# Nanobody design against a Roadblock/LC7 domain protein

An aspartate on a loop was the landmark of this site on a Roadblock/LC7 domain-containing protein from Nitrososphaerota. The site also took in neighbouring loop residues and one face of a helix. Nothing here was measured: the structures were predicted, and every binding outcome was inferred from them.

Target sequence: MNFDELCGKVMNIDSEIRFAGILDKNGQLVSGGYKDGLSSHLLSDESKMSFHYASKAWESRMNLSHRVGKERFSIVEFEKVKQISVPVDAHNILLVSVEPKVEHNKIVTGILSLLNPA

Starting nanobody: QVQLVESGGGLVQAGGSLRLSCAASGSISSLLRMGWYRQAPGKERELVAAIRKYGGSTYYADSVKGRFTISRDNAKNTVYLQMNSLKPEDTAVYYCAAKKSWRSDPYWGQGTQVTVSS

Computed backbone of the complex, before any changes:
């Protein structure tokens, strides 16, 4: 499944998803974006910094893999947004932003099912 | 290179209907997203409706939800906007837009005028 297809399918998991995008290890957004009709809570420069921080945090967590295994997902909840991160391969991470009140477990399950179909 | 040609605009009385067409060069099945924007004099261009390749998902601005319907016809290489229950507030130049990928710049048509008289 290519990244454009993955981001589109992820966006359809739940109507409260605001953003689905693929970041490389340099924090560059290589696919995906905001749901039609929505924009970032952040300014353009802040969005770039946020992607950079997400990439670096993922890199830091990968340093634990030899002890605890591969990361499956991570979740950070802010007052105005919930951010879900899922590694998609060795070089890329899926970043998904949702409304904070959304039940994240169904979204995580939907993402993992798209990445690991039965 | 994608070229987009809009048609179907015109003058219509309030409560009436129009169907806009957007003919694309090449196959529209390869386009990730097609949509309609509108711009009234002195206003910013706004996204009115969009249709995406994956999942068949559609977007509608709140101001047109329930009145407008976007659809595609792959055999005719055309995307449509059916506009029902038209209001004077819908008066604008309507632009067709298309994207090959999440990250690409959109291709724009030249626009078609829609004027709704009271």
């Amino acid at each position: 499944m290519n990244f454009d297809e993955l981001c589109g399918k992820v966006m359809n998991i739940d109507s409260e998803i605001r953003f689905a995008g693929i970041l490389d290890k340099n924090g560059q957004l290589v696919s995906g974006g905001y749901k039609d009709g929505l924009s970032s809570h952040l300014l353009s420069d802040e969005s770039k910094m946020s992607f950079h921080y997400a990439s670096k945090a993922w890199e830091s967590r990968m340093n634990l893999s030899h002890r605890v295994g591969k990361e499956r997902f991570s979740i950070v909840e802010f007052e105005k947004v919930k951010q879900i991160s899922v590694p998609v391969d060795a070089h890329n991470i899926l970043l998904v932003s949702v409304e904070p009140k959304v039940e994240h477990n169904k979204i995580v399950t939907g993402i993992l099912s798209l990445l690991n179909p039965a | 290179q994608v070229q987009l040609v809009e048609s179907g605009g015109g003058l219509v009385q309030a409560g009436g209907s129009l169907r806009l067409s957007c003919a694309a060069s090449g196959s529209i099945s390869s386009l990730l997203r097609m949509g309609w924007y509108r711009q009234a004099p002195g206003k910013e261009r706004e996204l009115v409706a969009a249709i995406r390749k994956y999942g068949g998902s559609t977007y509608y601005a709140d101001s047109v939800k329930g009145r407008f319907t976007i659809s595609r016809d792959n055999a005719k290489n055309t995307v449509y906007l059916q506009m029902n229950s038209l209001k004077p507030e819908d008066t604008a130049v309507y632009y067709c837009a298309a994207k090959k990928s999440w990250r690409s710049d959109p291709y724009w048509g030249q626009g078609t005028q829609v004027t709704v008289s009271s």

Numbering runs sequentially along each chain rather than by an antibody scheme. Initially, the binder's Arg33 (CDR1) and Arg52 (CDR2) formed salt bridges with that aspartate, Asp36. Binder Tyr54 (CDR2) and Trp102 (CDR3) lay against the target helix, while Arg103 (CDR3) met the target's Leu29 to Ser31 stretch. Each round modified the baseline, meaning the best design so far.

## Round 1: M34V, R52Y, P106D

R52Y replaced an arginine paired with target Asp36, while M34V in CDR1 and P106D in CDR3 changed residues without lasting target contacts. The variant was expected to be a stronger binder and became the baseline.

Tyr52 hydrogen-bonded to Asp36 and packed against it, although binder Trp102 lost contact with target Gly33. Val34 and Asp106 stayed out of the interface. A ring with a hydroxyl may have suited Asp36 better than another flexible positive charge, but the substitutions were not tested separately.

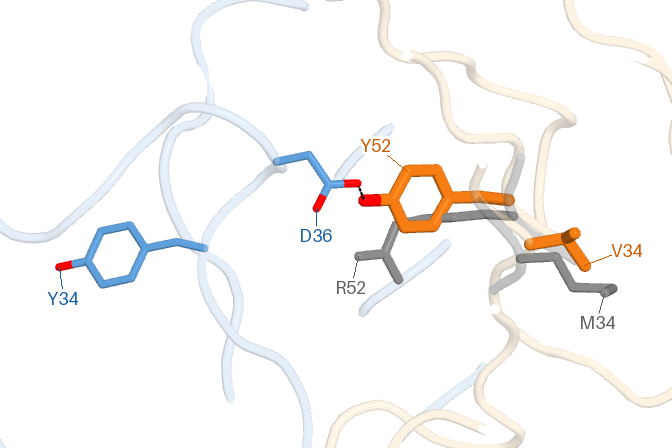
R52Y and M34V with target Tyr34 and Asp36, showing old side chains in gray, new ones in orange and target residues in blue. Each close-up shows one of several predicted models, with close polar atoms joined by dashes; a bond that most other predictions lack is treated as absent in the text.

## Round 2: A50M, Y59N, S101F

In CDR2, Tyr59 had rested on target Asp36 and Gly37, and Ala50 had grazed Asp36. Ser101 in CDR3 had brushed target Asp4. Replacing them gave what was expected to be a much weaker binder.

No reliable binding pose emerged. Asparagine may have been too small to cover the loop as tyrosine did, or methionine may have crowded it.

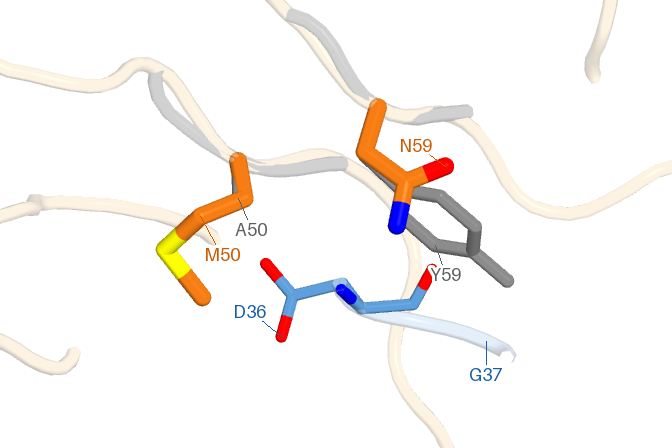
Y59N and A50M, overlaid on the baseline pose, with target Asp36 and Gly37.

## Round 3: S57V, Y59G, R103Y

Binder Ser57 had hydrogen-bonded to target Asn12, and Tyr59 had covered the Asp36 loop. Arg103 had lain along target Leu29, Val30 and Ser31, bonding to the Leu29 backbone. This design was expected to bind much more weakly.

It could not be placed with confidence. Losing the serine hydroxyl, the ring at 59 or arginine's hydrogen-bonding tip could each have contributed.

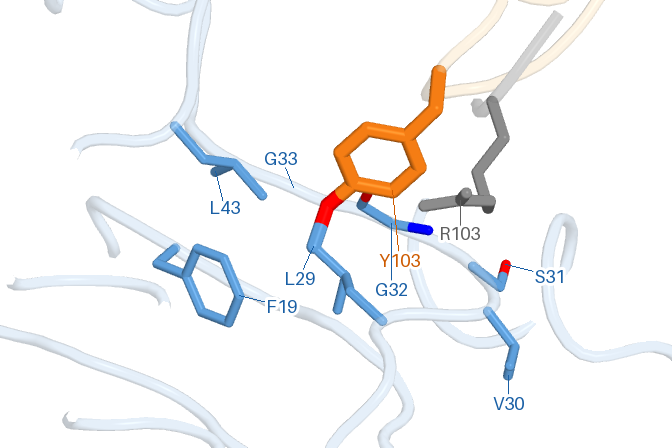
R103Y with target Leu29, Val30, Ser31 and Gly32.

## Round 4: R33K, G55K, G56T

R33K altered a salt-bridge partner of target Asp36. G55K and G56T added side chains to CDR2 glycines that had only skimmed target Asn12. Expected to be a much stronger binder, the variant became the new baseline.

Lys33 kept the salt bridge, and Lys55 leaned on target Met11. Thr56 packed against Asn12 and hydrogen-bonded to it, including through the backbone. Binder Leu32 reached target Asp4, and Tyr54 reached target Lys9. Meanwhile, Ser57 lost its Asn12 bond and Trp102 left target Cys7 and Met11. A fuller CDR2 grip on the helix probably outweighed those losses.

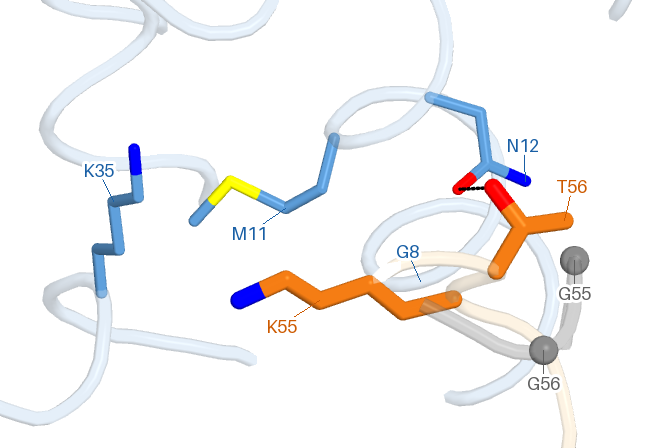
G55K and G56T with target Gly8, Met11, Asn12 and Lys35.

## Round 5: K33R, Y52R, K55G

These substitutions restored starting residues where Lys33 and Tyr52 had held target Asp36 and Lys55 had met target Met11. A much weaker binder was expected.

Both arginines formed salt bridges with Asp36, and Arg52 bonded to the backbone of target Tyr34. Gly55, however, only grazed target Gly8 and Asn12. Binder Tyr54 lost its contacts with target Lys9 and Asn12, and Trp102 lost its bond to target Asp4 while gaining target Ser31. Extra charge pairing apparently could not compensate for a looser hold on the helix.

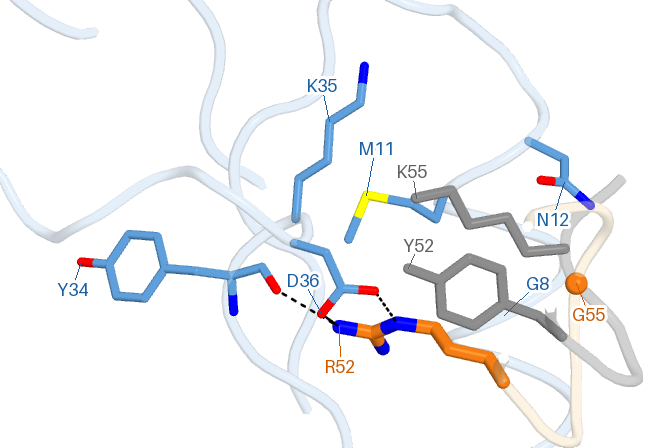
K55G and Y52R with target Met11, Asn12, Tyr34 and Asp36.

## Round 6: S30R, Y52R, T56G

Ser30 in CDR1 had made no consistent contact, whereas Tyr52 had engaged target Asp36 and Thr56 target Asn12. The result was expected to be a far weaker binder.

Its pose was uncertain. Losing the tyrosine and threonine contacts was a plausible but incomplete explanation, since the starting design had found a pose with Arg52 and Gly56.

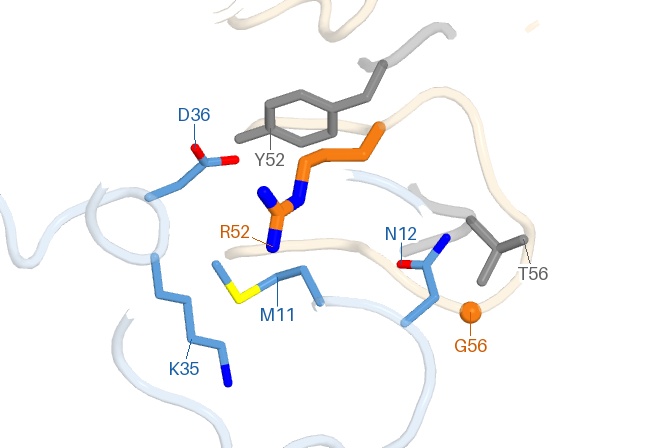
Y52R and T56G with target Met11, Asn12, Lys35 and Asp36.

## Round 7: L32M, T56N, Y59L

Binder Leu32 had touched target Asp4, Thr56 had bonded to target Asn12, and Tyr59 had covered target Asp36 and Gly37. With these replaced, expected binding was much weaker.

No dependable pose was found. Leucine may have been a poor stand-in for the flat ring at 59, although the other substitutions could also have disturbed the helix contacts.

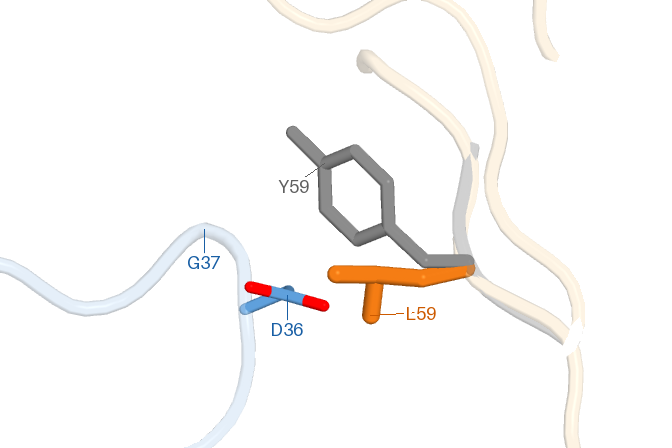
Y59L, overlaid on the baseline pose, with target Asp36 and Gly37.

## Round 8: K33D, S101P, R103K

Lys33 had paired with target Asp36, and Ser101 had brushed target Asp4. Arg103 had followed target Leu29 to Ser31, bonding in this baseline to the target's Gly32 backbone. The variant was expected to be a much weaker binder.

It had no convincing placement. Asp33 probably repelled Asp36, while proline could have distorted CDR3 and lysine lacked arginine's broad, planar tip.

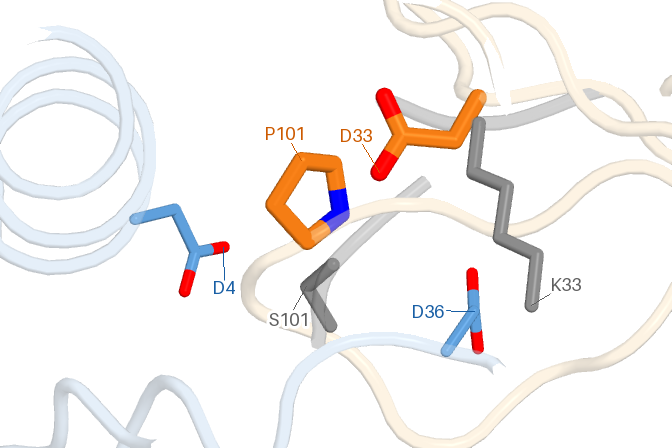
K33D and S101P, overlaid on the baseline pose, with target Asp4 and Asp36.

## Round 9: L32R, K33H, K55Q

Binder Leu32, Lys33 and Lys55 had contacted target Asp4, Asp36 and Met11, respectively. Changing them was expected to weaken binding greatly.

The complex could not be modelled confidently. Histidine, being short and mostly uncharged, was unlikely to sustain the salt bridge, and an arginine near Asp4 did not rescue the combination.

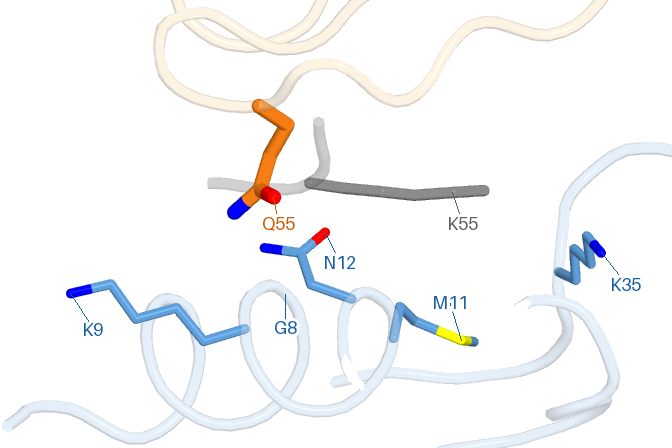
K55Q, overlaid on the baseline pose, with target Gly8, Met11 and Asn12.

## Round 10: L32Y, S101Y, R103H

Tyrosines replaced Leu32, which had packed against target Asp4, and Ser101, which had grazed it. Histidine replaced Arg103 along target Leu29 to Gly32. The expectation was a far weaker binder.

No clear pose resulted. The rings may have crowded Asp4, and histidine probably lacked arginine's reach.

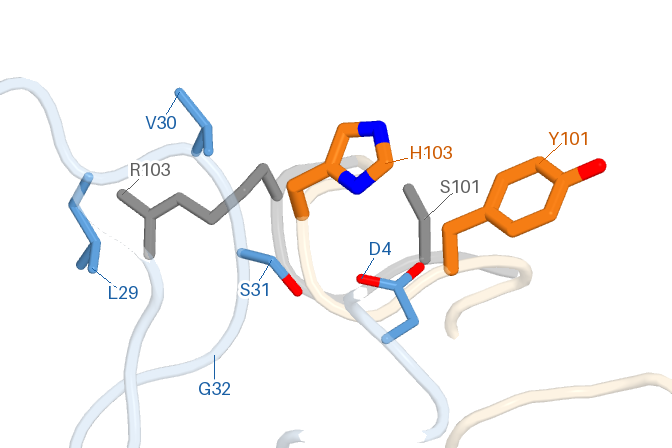
R103H and S101Y, overlaid on the baseline pose, with target Asp4 and Leu29 to Gly32.

## Round 11: S101R, W102L, R103M

In CDR3, Trp102 had packed against target Asp4 and Gly32 and bonded to the Asp4 backbone. Ser101 had skimmed Asp4, and Arg103 had bonded to the Gly32 backbone. This variant was expected to bind far more weakly.

Its placement was unreliable. Leucine and methionine side chains cannot donate hydrogen bonds, so CDR3 likely lost its hold on the target backbone.

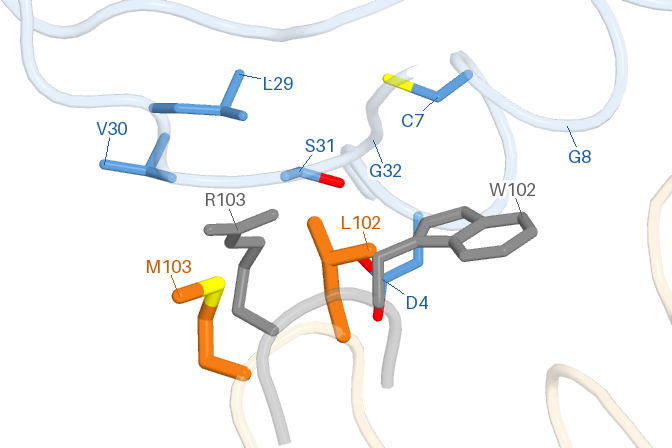
R103M and W102L, overlaid on the baseline pose, with target Asp4, Cys7 and Leu29 to Gly32.

## Round 12: L32I, Y52W, S101A

Binder Leu32 and, marginally, Ser101 had touched target Asp4, while Tyr52 had hydrogen-bonded to target Asp36. The design was expected to be a much weaker binder, despite the conservative chemistry.

No trustworthy pose was available to explain this. Tryptophan's bulk and missing hydroxyl were possible causes, as was isoleucine's different branching.

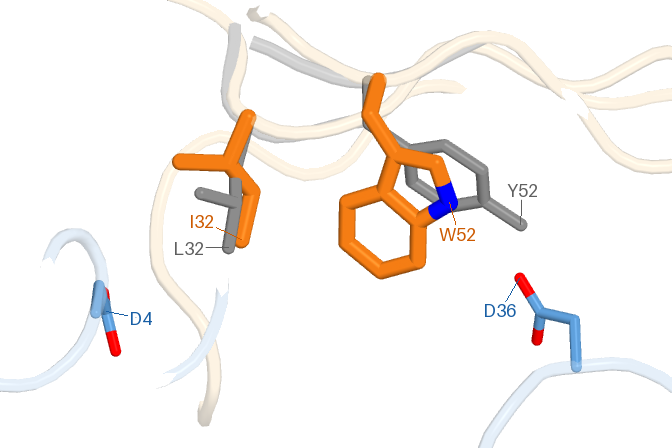
Y52W and L32I, overlaid on the baseline pose, with target Asp4 and Asp36.

## Round 13: Y52R, W102Q, R103M

Tyr52 had bonded to target Asp36, and Trp102 and Arg103 to the target backbone at Asp4 and Gly32. Much weaker binding was expected after their replacement.

The pose remained unresolved. Removing aromatic packing and hydrogen bonds from CDR2 and CDR3 together probably left too little to hold the nanobody in place.

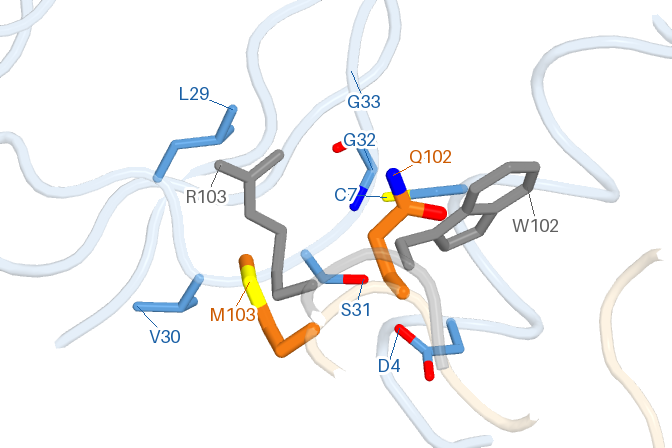
R103M and W102Q, overlaid on the baseline pose, with target Asp4, Cys7 and Leu29 to Gly33.

## Round 14: K33R, T56S, S101R

Lys33 had paired with target Asp36, Thr56 had packed and bonded at target Asn12, and Ser101 had grazed target Asp4. The variant was expected to bind about as well as the baseline, which was retained.

Arg33 kept the salt bridge, and Ser56 kept the hydrogen bonds without the packing. Arg101 scarcely met Asp4, and Trp102 gained contact with target Ser31. This suggested that charge at 33 and a hydroxyl at 56 mattered more than exact identity.

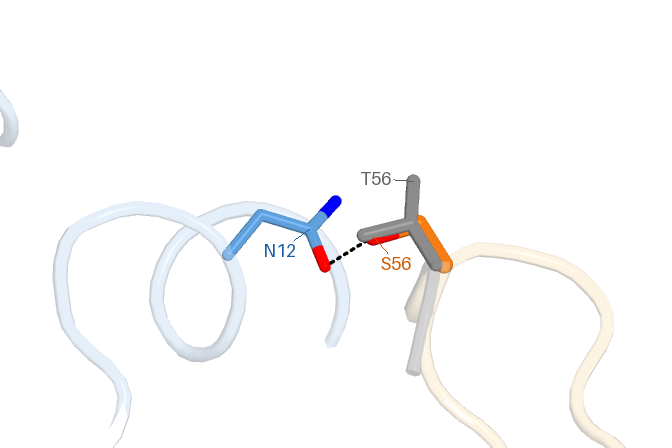
T56S with target Asn12.

## Round 15: Y54S, T56D, Y59W

Tyr54 had spanned target Asp4, Glu5, Gly8 and Lys9 and, like Thr56, bonded to target Asn12. Tyr59 had rested on the Asp36 loop. The substitutions were expected to yield a much weaker binder.

The variant did not settle into a credible pose. Serine probably left the helix uncovered, although a charge at 56 or a larger ring at 59 may also have hurt.

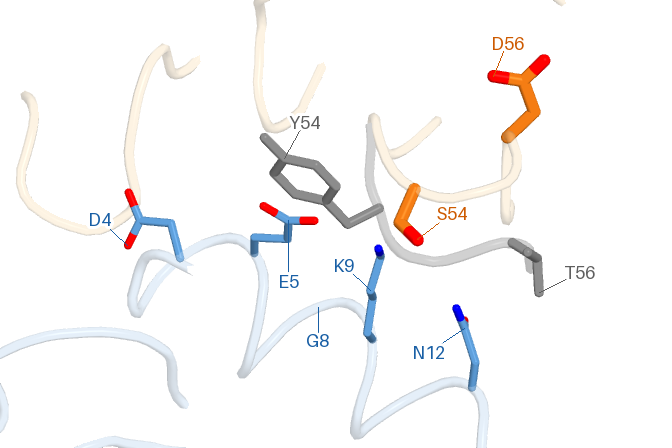
Y54S and T56D, overlaid on the baseline pose, with target Asp4, Glu5, Gly8, Lys9 and Asn12.

## Round 16: L31F, K55G, T56G

Leu31 in CDR1 had lacked any stable contact, while Lys55 and Thr56 had engaged target Met11 and Asn12. This design was expected to be a far weaker binder.

Phe31 and Gly56 made no lasting contact, and Gly55 only brushed Asn12. Binder Leu32 left target Asp4, though Trp102 gained target Cys7 and Ser31. The missing CDR2 side chains were the likeliest cause, consistent with round 4.

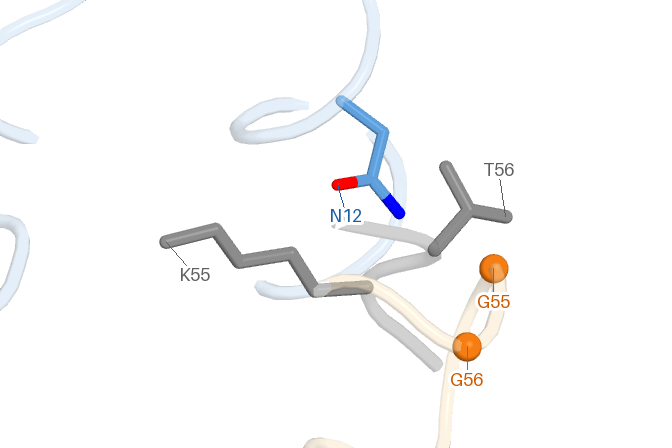
K55G and T56G with target Asn12, the baseline binder overlaid on the variant's pose.

## The resulting design and what the target favored

The round 4 design was best overall, carrying R33K, M34V, R52Y, G55K, G56T and P106D. It was expected to be a much stronger binder than the starting nanobody, with moderate confidence in its modelled interface.

Final sequence: QVQLVESGGGLVQAGGSLRLSCAASGSISSLLKVGWYRQAPGKERELVAAIYKYKTSTYYADSVKGRFTISRDNAKNTVYLQMNSLKPEDTAVYYCAAKKSWRSDDYWGQGTQVTVSS

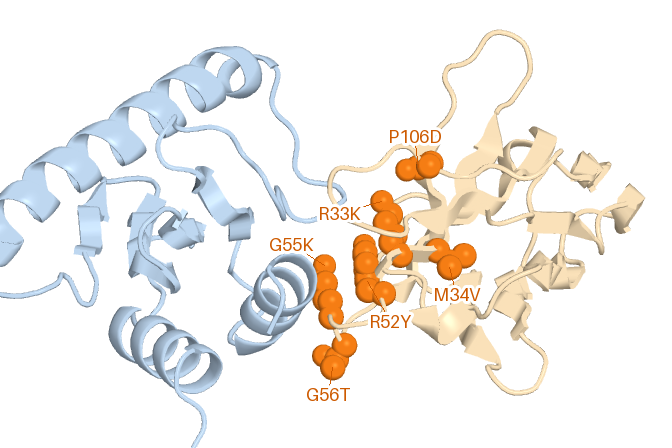
The final complex, with the target in pale blue, the binder in pale orange and side chains changed from the start as orange spheres.

Around target Asp36, the predictions favored lysine or arginine at binder position 33 and tyrosines at 52 and 59, with framework Leu47 also packing there. Along the helix, they favored binder Leu32 and Tyr54, a long lysine at 55 against target Met11, and threonine or serine at 56 for target Asn12. In CDR3, they favored Trp102 and Arg103, which combined packing with hydrogen bonds to the target backbone.

They disfavored designs with glycines at 55 and 56, no positive charge at 33, or replacements for the interface aromatics or Arg103. Because substitutions always came in groups, each single-position preference remained an inference.